# Designing a nanobody against a DUF3572 domain-containing protein

Target, a DUF3572 domain-containing protein from Rhodospirillales: MDPFKTYEPKPRPVAMKMTPGDAETIALQVVAWIIGDDTMRDRFISITGCGADDLRNRIDQPAFLGSVLDFLLADESSVLAFADHVGLPPDVAMMARAKLPGWSAPN

Starting nanobody, numbered sequentially along the chain: QVQLVESGGGPVEAGGSLRLSCAASGRTSNILLTAWFRQAPGKEREFLSVLLGEGLLLSIADSVKGRFTMSRDPAKITVYLQMNGLKPEDTAVYYCAALTLRRSGSLTSTSSYDDWGQGTQVTVSS

All structures, and all gains or losses in binding, were computed rather than measured.

## Step 1: Positions 32, 52, 53 and 58

The nanobody's leucine 32 went to valine in CDR1, and leucine 52 to methionine, glycine 53 to tryptophan and leucine 58 to tyrosine in CDR2. The variant was predicted to bind more weakly than its parent, the best design so far. Neither could be placed reliably on the target, so contacts offered no explanation.

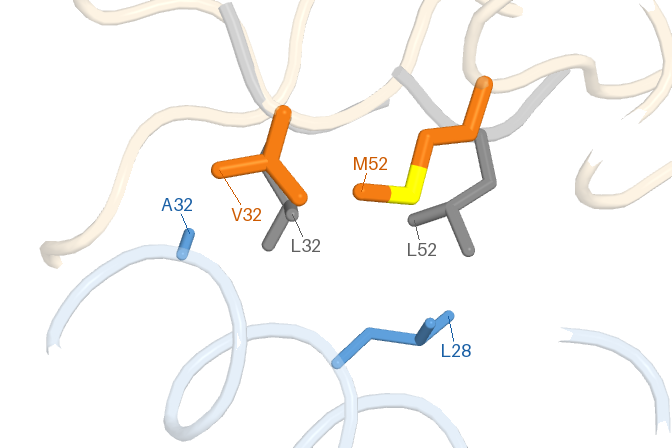
Leucine 52 to methionine and leucine 32 to valine near target Leu28 and Ala32, with the old binder overlaid on the new pose (old side chains gray, new orange, target blue). Throughout, dashed lines are the polar contacts of just the one model drawn; the description keeps to bonds found in a majority of the models.

## Step 2: Positions 58 and 101

The verdict on leucine 58 to phenylalanine, with leucine 101 to phenylalanine in CDR3, was reduced predicted binding. Both mutations added aromatic bulk, but the binding mode remained uncertain.

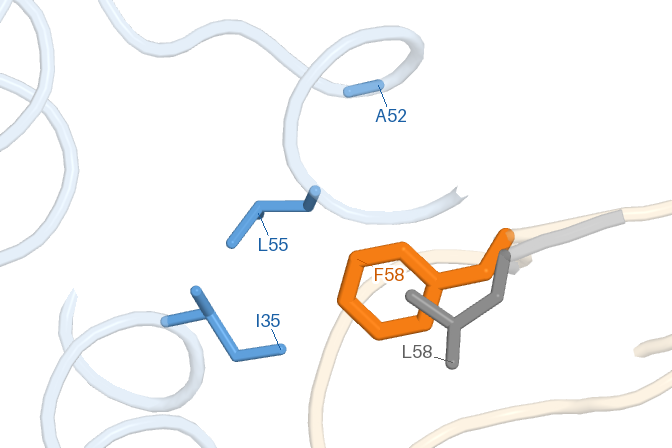
Leucine 58 to phenylalanine near target Ile35, Ala52 and Leu55, with the old binder overlaid.

## Step 3: Positions 58 and 100

With leucine 58 to valine and CDR3's threonine 100 to valine, modelled affinity diminished. Shortening one side chain and removing a hydroxyl from the other yielded no dependable pose to interpret.

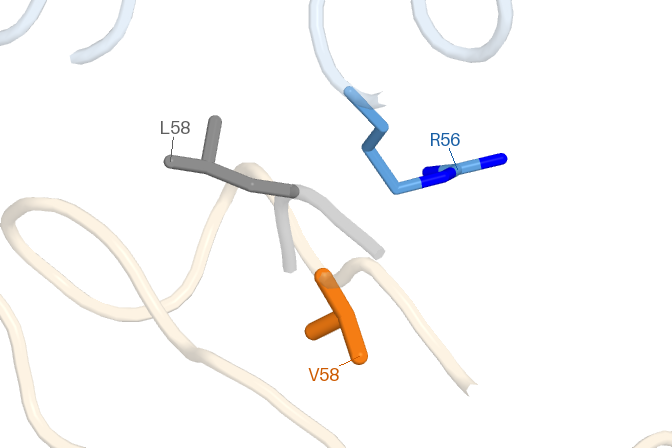
Leucine 58 to valine near target Arg56, with the old binder overlaid.

## Step 4: Position 52

The variant carrying only leucine 52 to methionine was predicted to bind more weakly than the parent. Methionine is similarly hydrophobic but more flexible; with the pose unresolved, the cause was unclear.

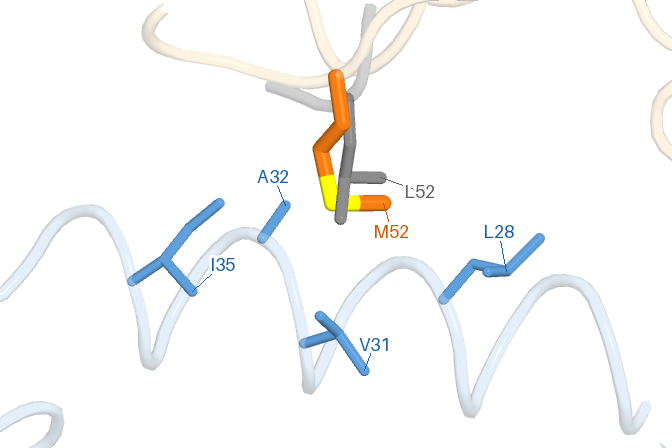
Leucine 52 to methionine near target Leu28, Val31, Ala32 and Ile35.

## Step 5: Positions 57 and 102

For leucine 57 to phenylalanine in CDR2 and arginine 102 to leucine in CDR3, the computed verdict was reduced binding. The loops became more hydrophobic without finding a convincing site.

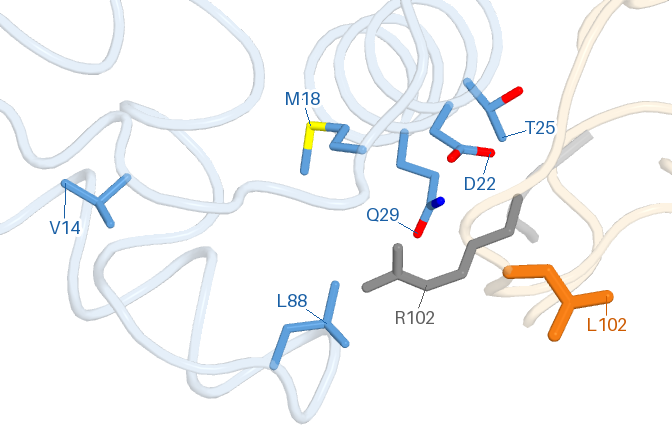
Arginine 102 to leucine near target Met18, Asp22, Thr25 and Gln29.

## Step 6: Positions 101 and 102

Leucine 101 to threonine with arginine 102 to valine lowered predicted affinity. These shorter, branched side chains left the placement in doubt, and the starting design remained the parent.

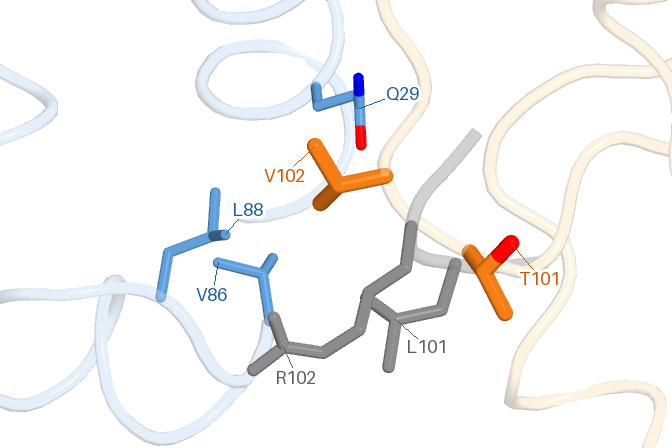
Arginine 102 to valine and leucine 101 to threonine near target Gln29, Val86 and Leu88, with the old binder overlaid.

## Step 7: Positions 56, 101, 103 and 104

This step changed leucine 56 to phenylalanine, leucine 101 to tyrosine, arginine 103 to asparagine and serine 104 to arginine. The variant was predicted to bind far more tightly and became the parent.

A credible pose now emerged. In CDR2, Phe56 nestled against target Ile35, Ala52, Leu55 and Arg56, a largely nonpolar patch suited to an aromatic ring. In CDR3, Tyr101 lay against target Gly21 and Asp22 and hydrogen-bonded to Thr19 and Asp22, including the latter's backbone. Tyrosine offers both a flat face and a hydroxyl, which leucine lacks.

The binder's Asn103 only grazed target Glu24, and Arg104 brushed Pro20 and Glu24. The aromatics therefore looked like the anchors, although no mutation was tested alone.

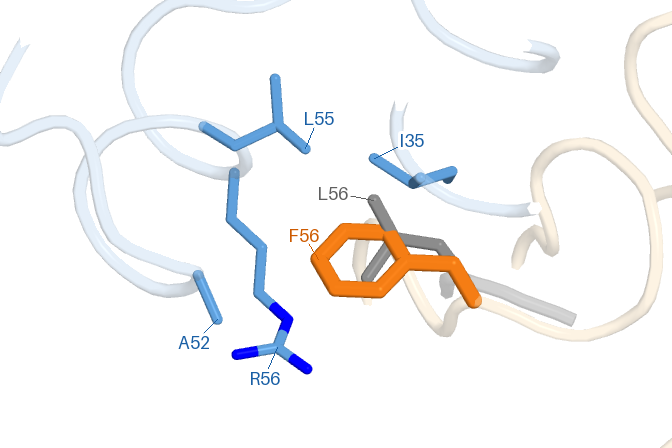
Leucine 56 to phenylalanine near target Ile35, Ala52, Leu55 and Arg56.

## Step 8: Position 105

The verdict on glycine 105 to leucine, in CDR3, was greatly reduced predicted binding. Glycine had made no lasting contact, whereas leucine met target Asp60 and Pro62. The added contacts did not explain the loss, though the loop may have accommodated the bulk poorly.

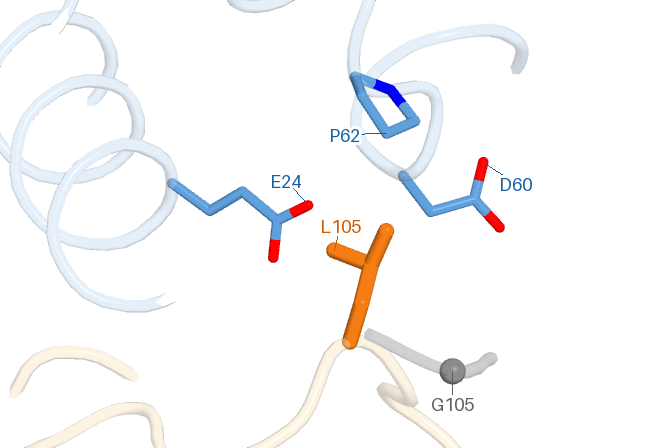
Glycine 105 to leucine near target Glu24, Asp60 and Pro62.

## Step 9: Positions 32 and 102

With leucine 32 to isoleucine and arginine 102 to alanine, modelled affinity improved, and both were carried forward.

Ile32 kept leucine's contacts with target Leu28 and Gln29 but left Thr25. Arg102 had lain along target Glu24, Thr25 and Leu28, forming a salt bridge with Glu24. Alanine retained only the Glu24 packing and the hydrogen bond from its own backbone to Thr25. Meanwhile, binder Leu52 reached target Ile59, and Tyr101 reached Thr25. Less bulk may have allowed a closer fit that outweighed the salt bridge, but the mutations were not separated.

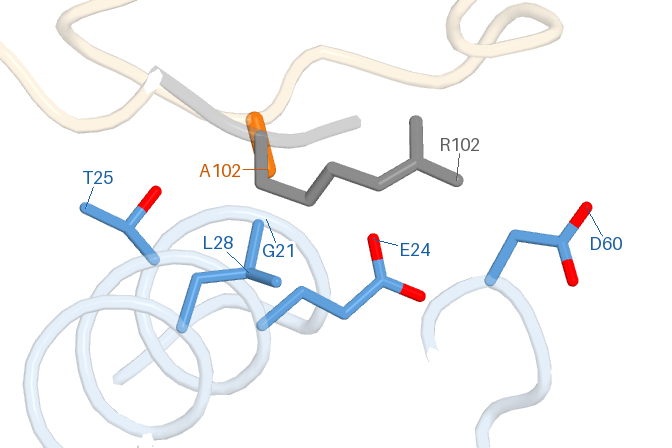
Arginine 102 to alanine near target Glu24, Thr25 and Leu28.

## Step 10: Positions 56 and 102

The variant with phenylalanine 56 to glutamate and alanine 102 to threonine was predicted to bind far more weakly. The reliable pose vanished, and with it Phe56's packing and Ala102's hold on target Glu24 and Thr25. Burying a carboxylate beside target Ile35 and Leu55 would be costly, making glutamate the likelier cause, though threonine may have contributed.

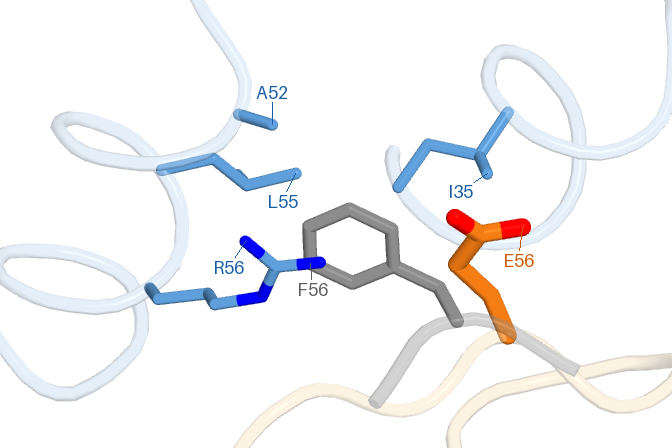
Phenylalanine 56 to glutamate near target Ile35, Ala52, Leu55 and Arg56.

## Step 11: Position 106

For serine 106 to arginine, the computed verdict was essentially unchanged binding, and serine stayed. Neither residue engaged the target consistently, so this CDR3 position probably faced solvent, where a charge matters little.

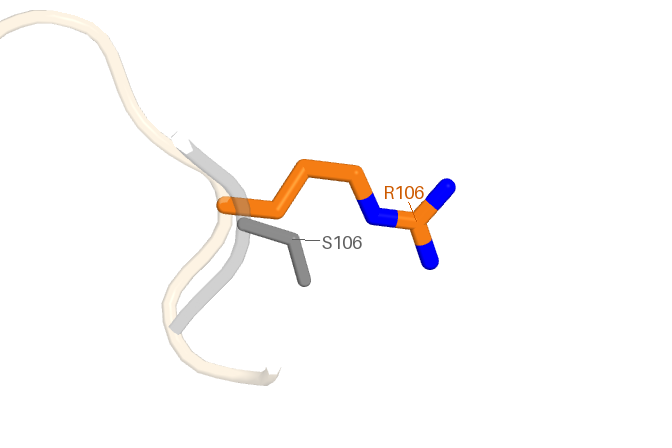
Serine 106 to arginine, with no target residue close enough to draw.

## Step 12: Positions 53 and 101

Glycine 53 to asparagine with tyrosine 101 to methionine sharply diminished predicted affinity. Asn53 lost glycine's faint contact with target Ala32. Met101 merely skimmed target Thr25, giving up tyrosine's packing on Gly21 and Asp22 and its hydrogen bonds to Thr19 and Asp22.

The pose moved, separating binder Leu52 from target Ile59 and Ala102 from Glu24. Losing the ring and hydroxyl plausibly did most of the damage, although asparagine could also have crowded CDR2.

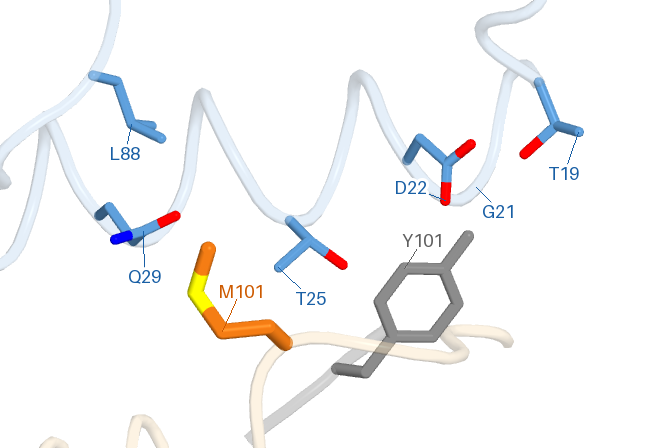
Tyrosine 101 to methionine near target Thr19, Gly21, Asp22 and Thr25.

## Step 13: Position 105

Glycine 105 to leucine was tried again, on the current parent. This variant was predicted to bind more tightly and was kept.

Where glycine had made no stable contact, leucine now rested against target Leu28 and Asp60, and binder Asn103 settled against Gly21. In step 8, leucine had met Asp60 and Pro62 instead. The two parents differed only at positions 32 and 102, so removing Arg102 may have freed Leu28 as a hydrophobic partner. A mutation's predicted value depended on its neighbors.

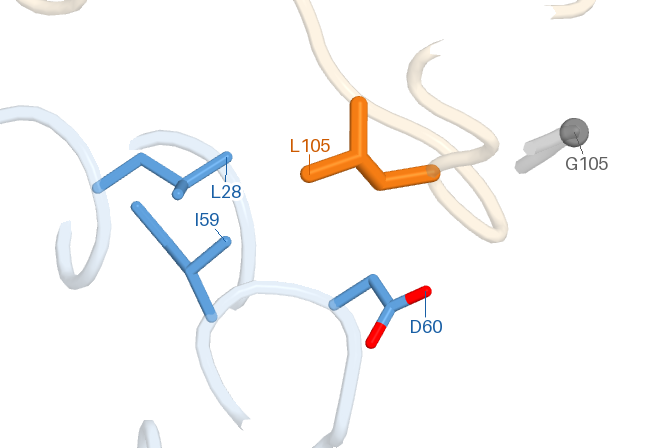
Glycine 105 to leucine near target Leu28, Ile59 and Asp60, with the old binder overlaid.

## Step 14: Position 104

The verdict on arginine 104 to phenylalanine was much weaker predicted binding. Arg104's backbone had hydrogen-bonded to target Glu24; the ring instead pressed against Glu24, Leu28 and Asp60, and the pose changed.

Binder Asn103 gained a hydrogen bond to the backbone of target Asp22. However, Tyr101 lost its Thr19 hydrogen bond and Gly21 packing, and Leu52 left Ile59. The ring apparently won its contacts by displacing more valuable ones.

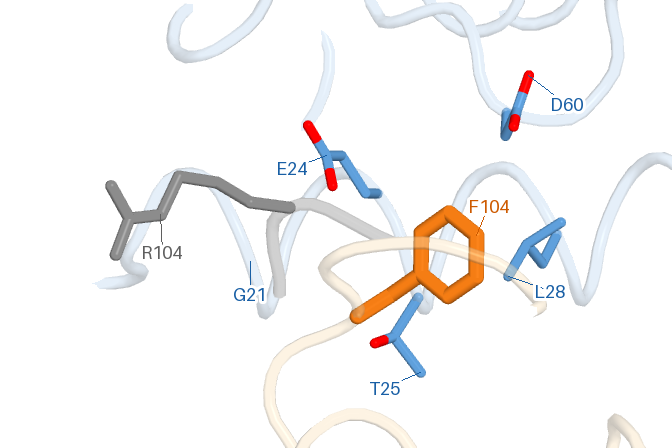
Arginine 104 to phenylalanine near target Glu24, Leu28 and Asp60, with the old binder overlaid.

## Step 15: Positions 52 and 105

With leucine 52 to isoleucine and leucine 105 to valine, modelled affinity was about the same, and the parent stood. Ile52 kept target Ala32 and exchanged Ile59 for Val31. Val105 kept target Asp60, lost Leu28 and gained a hydrogen bond from its backbone to Glu24. Binder Tyr101 slipped off Thr25. These conservative swaps seemed to balance gains against losses.

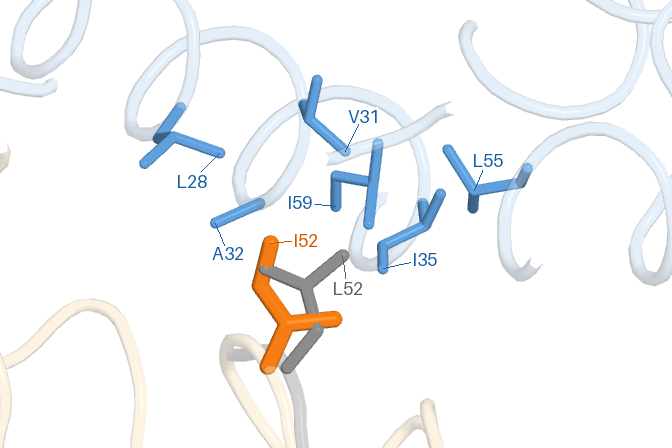
Leucine 52 to isoleucine near target Val31, Ala32 and Ile59.

## Step 16: Positions 56, 57, 102 and 104

This step combined phenylalanine 56 to valine, leucine 57 to tyrosine, alanine 102 to histidine and arginine 104 to glutamine. The variant was predicted to bind far more weakly.

Val56 reached only target Ile35, probably being too small for phenylalanine's patch. Tyr57 and Gln104 lost the bonds that the backbone there had made to target Arg56 and Glu24, respectively. His102 kept its backbone bond to Thr25 but packed against Thr25 and Leu28 instead of Glu24. Binder Leu52 also lost Ala32, and Tyr101 lost Thr19 and Gly21. No single mutation could be blamed.

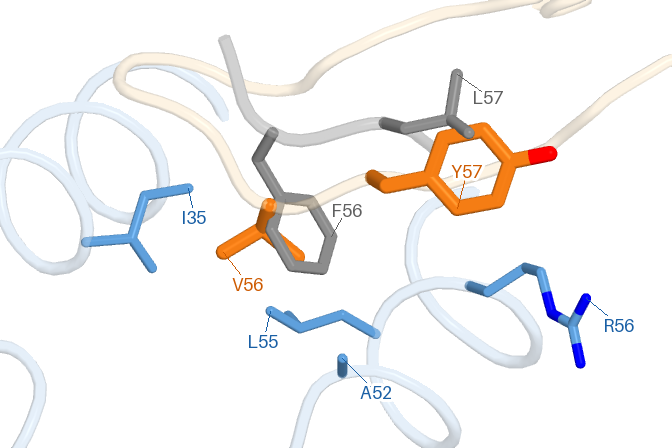
Phenylalanine 56 to valine and leucine 57 to tyrosine near target Ile35, Ala52, Leu55 and Arg56.

## The resulting design and the target's preferences

The best design came from step 13 and was predicted to bind far better than the start. It carried Ile32, Phe56, Tyr101, Ala102, Asn103, Arg104 and Leu105.

Final sequence: QVQLVESGGGPVEAGGSLRLSCAASGRTSNIILTAWFRQAPGKEREFLSVLLGEGFLLSIADSVKGRFTMSRDPAKITVYLQMNGLKPEDTAVYYCAALTYANRLSLTSTSSYDDWGQGTQVTVSS

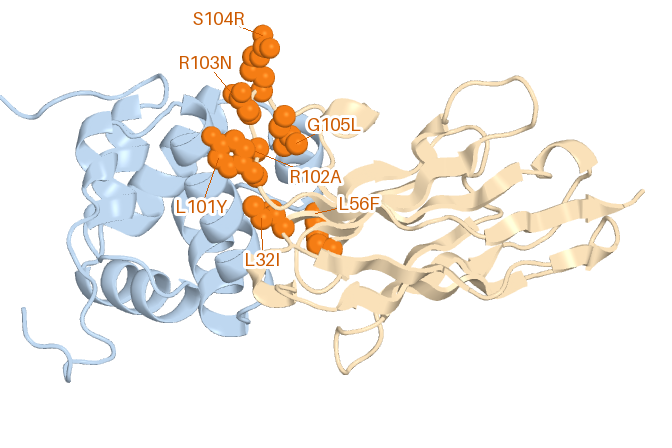
The final complex, with the target pale blue, the binder pale orange and side chains differing from the start as orange spheres.

The predictions favored two aromatic anchors: phenylalanine at binder position 56 against target Ile35, Ala52, Leu55 and Arg56, and tyrosine at 101, bonding to Thr19 and Asp22. Around them, they favored aliphatic side chains: Ile32 against target Leu28 and Gln29, Leu52 against Ala32 and Ile59, and Leu58 against Ile59. Leucine at 105 helped only once Ile32 and the small Ala102 were present. Backbone hydrogen bonds from binder residues 57, 102 and 104 to target Arg56, Thr25 and Glu24, respectively, completed the modelled interface.

The predictions argued against phenylalanine at 104 and, on evidence from combined mutations, against a small or acidic residue at 56 or replacing Tyr101. Extra contacts were not favored when they came at an anchor's expense.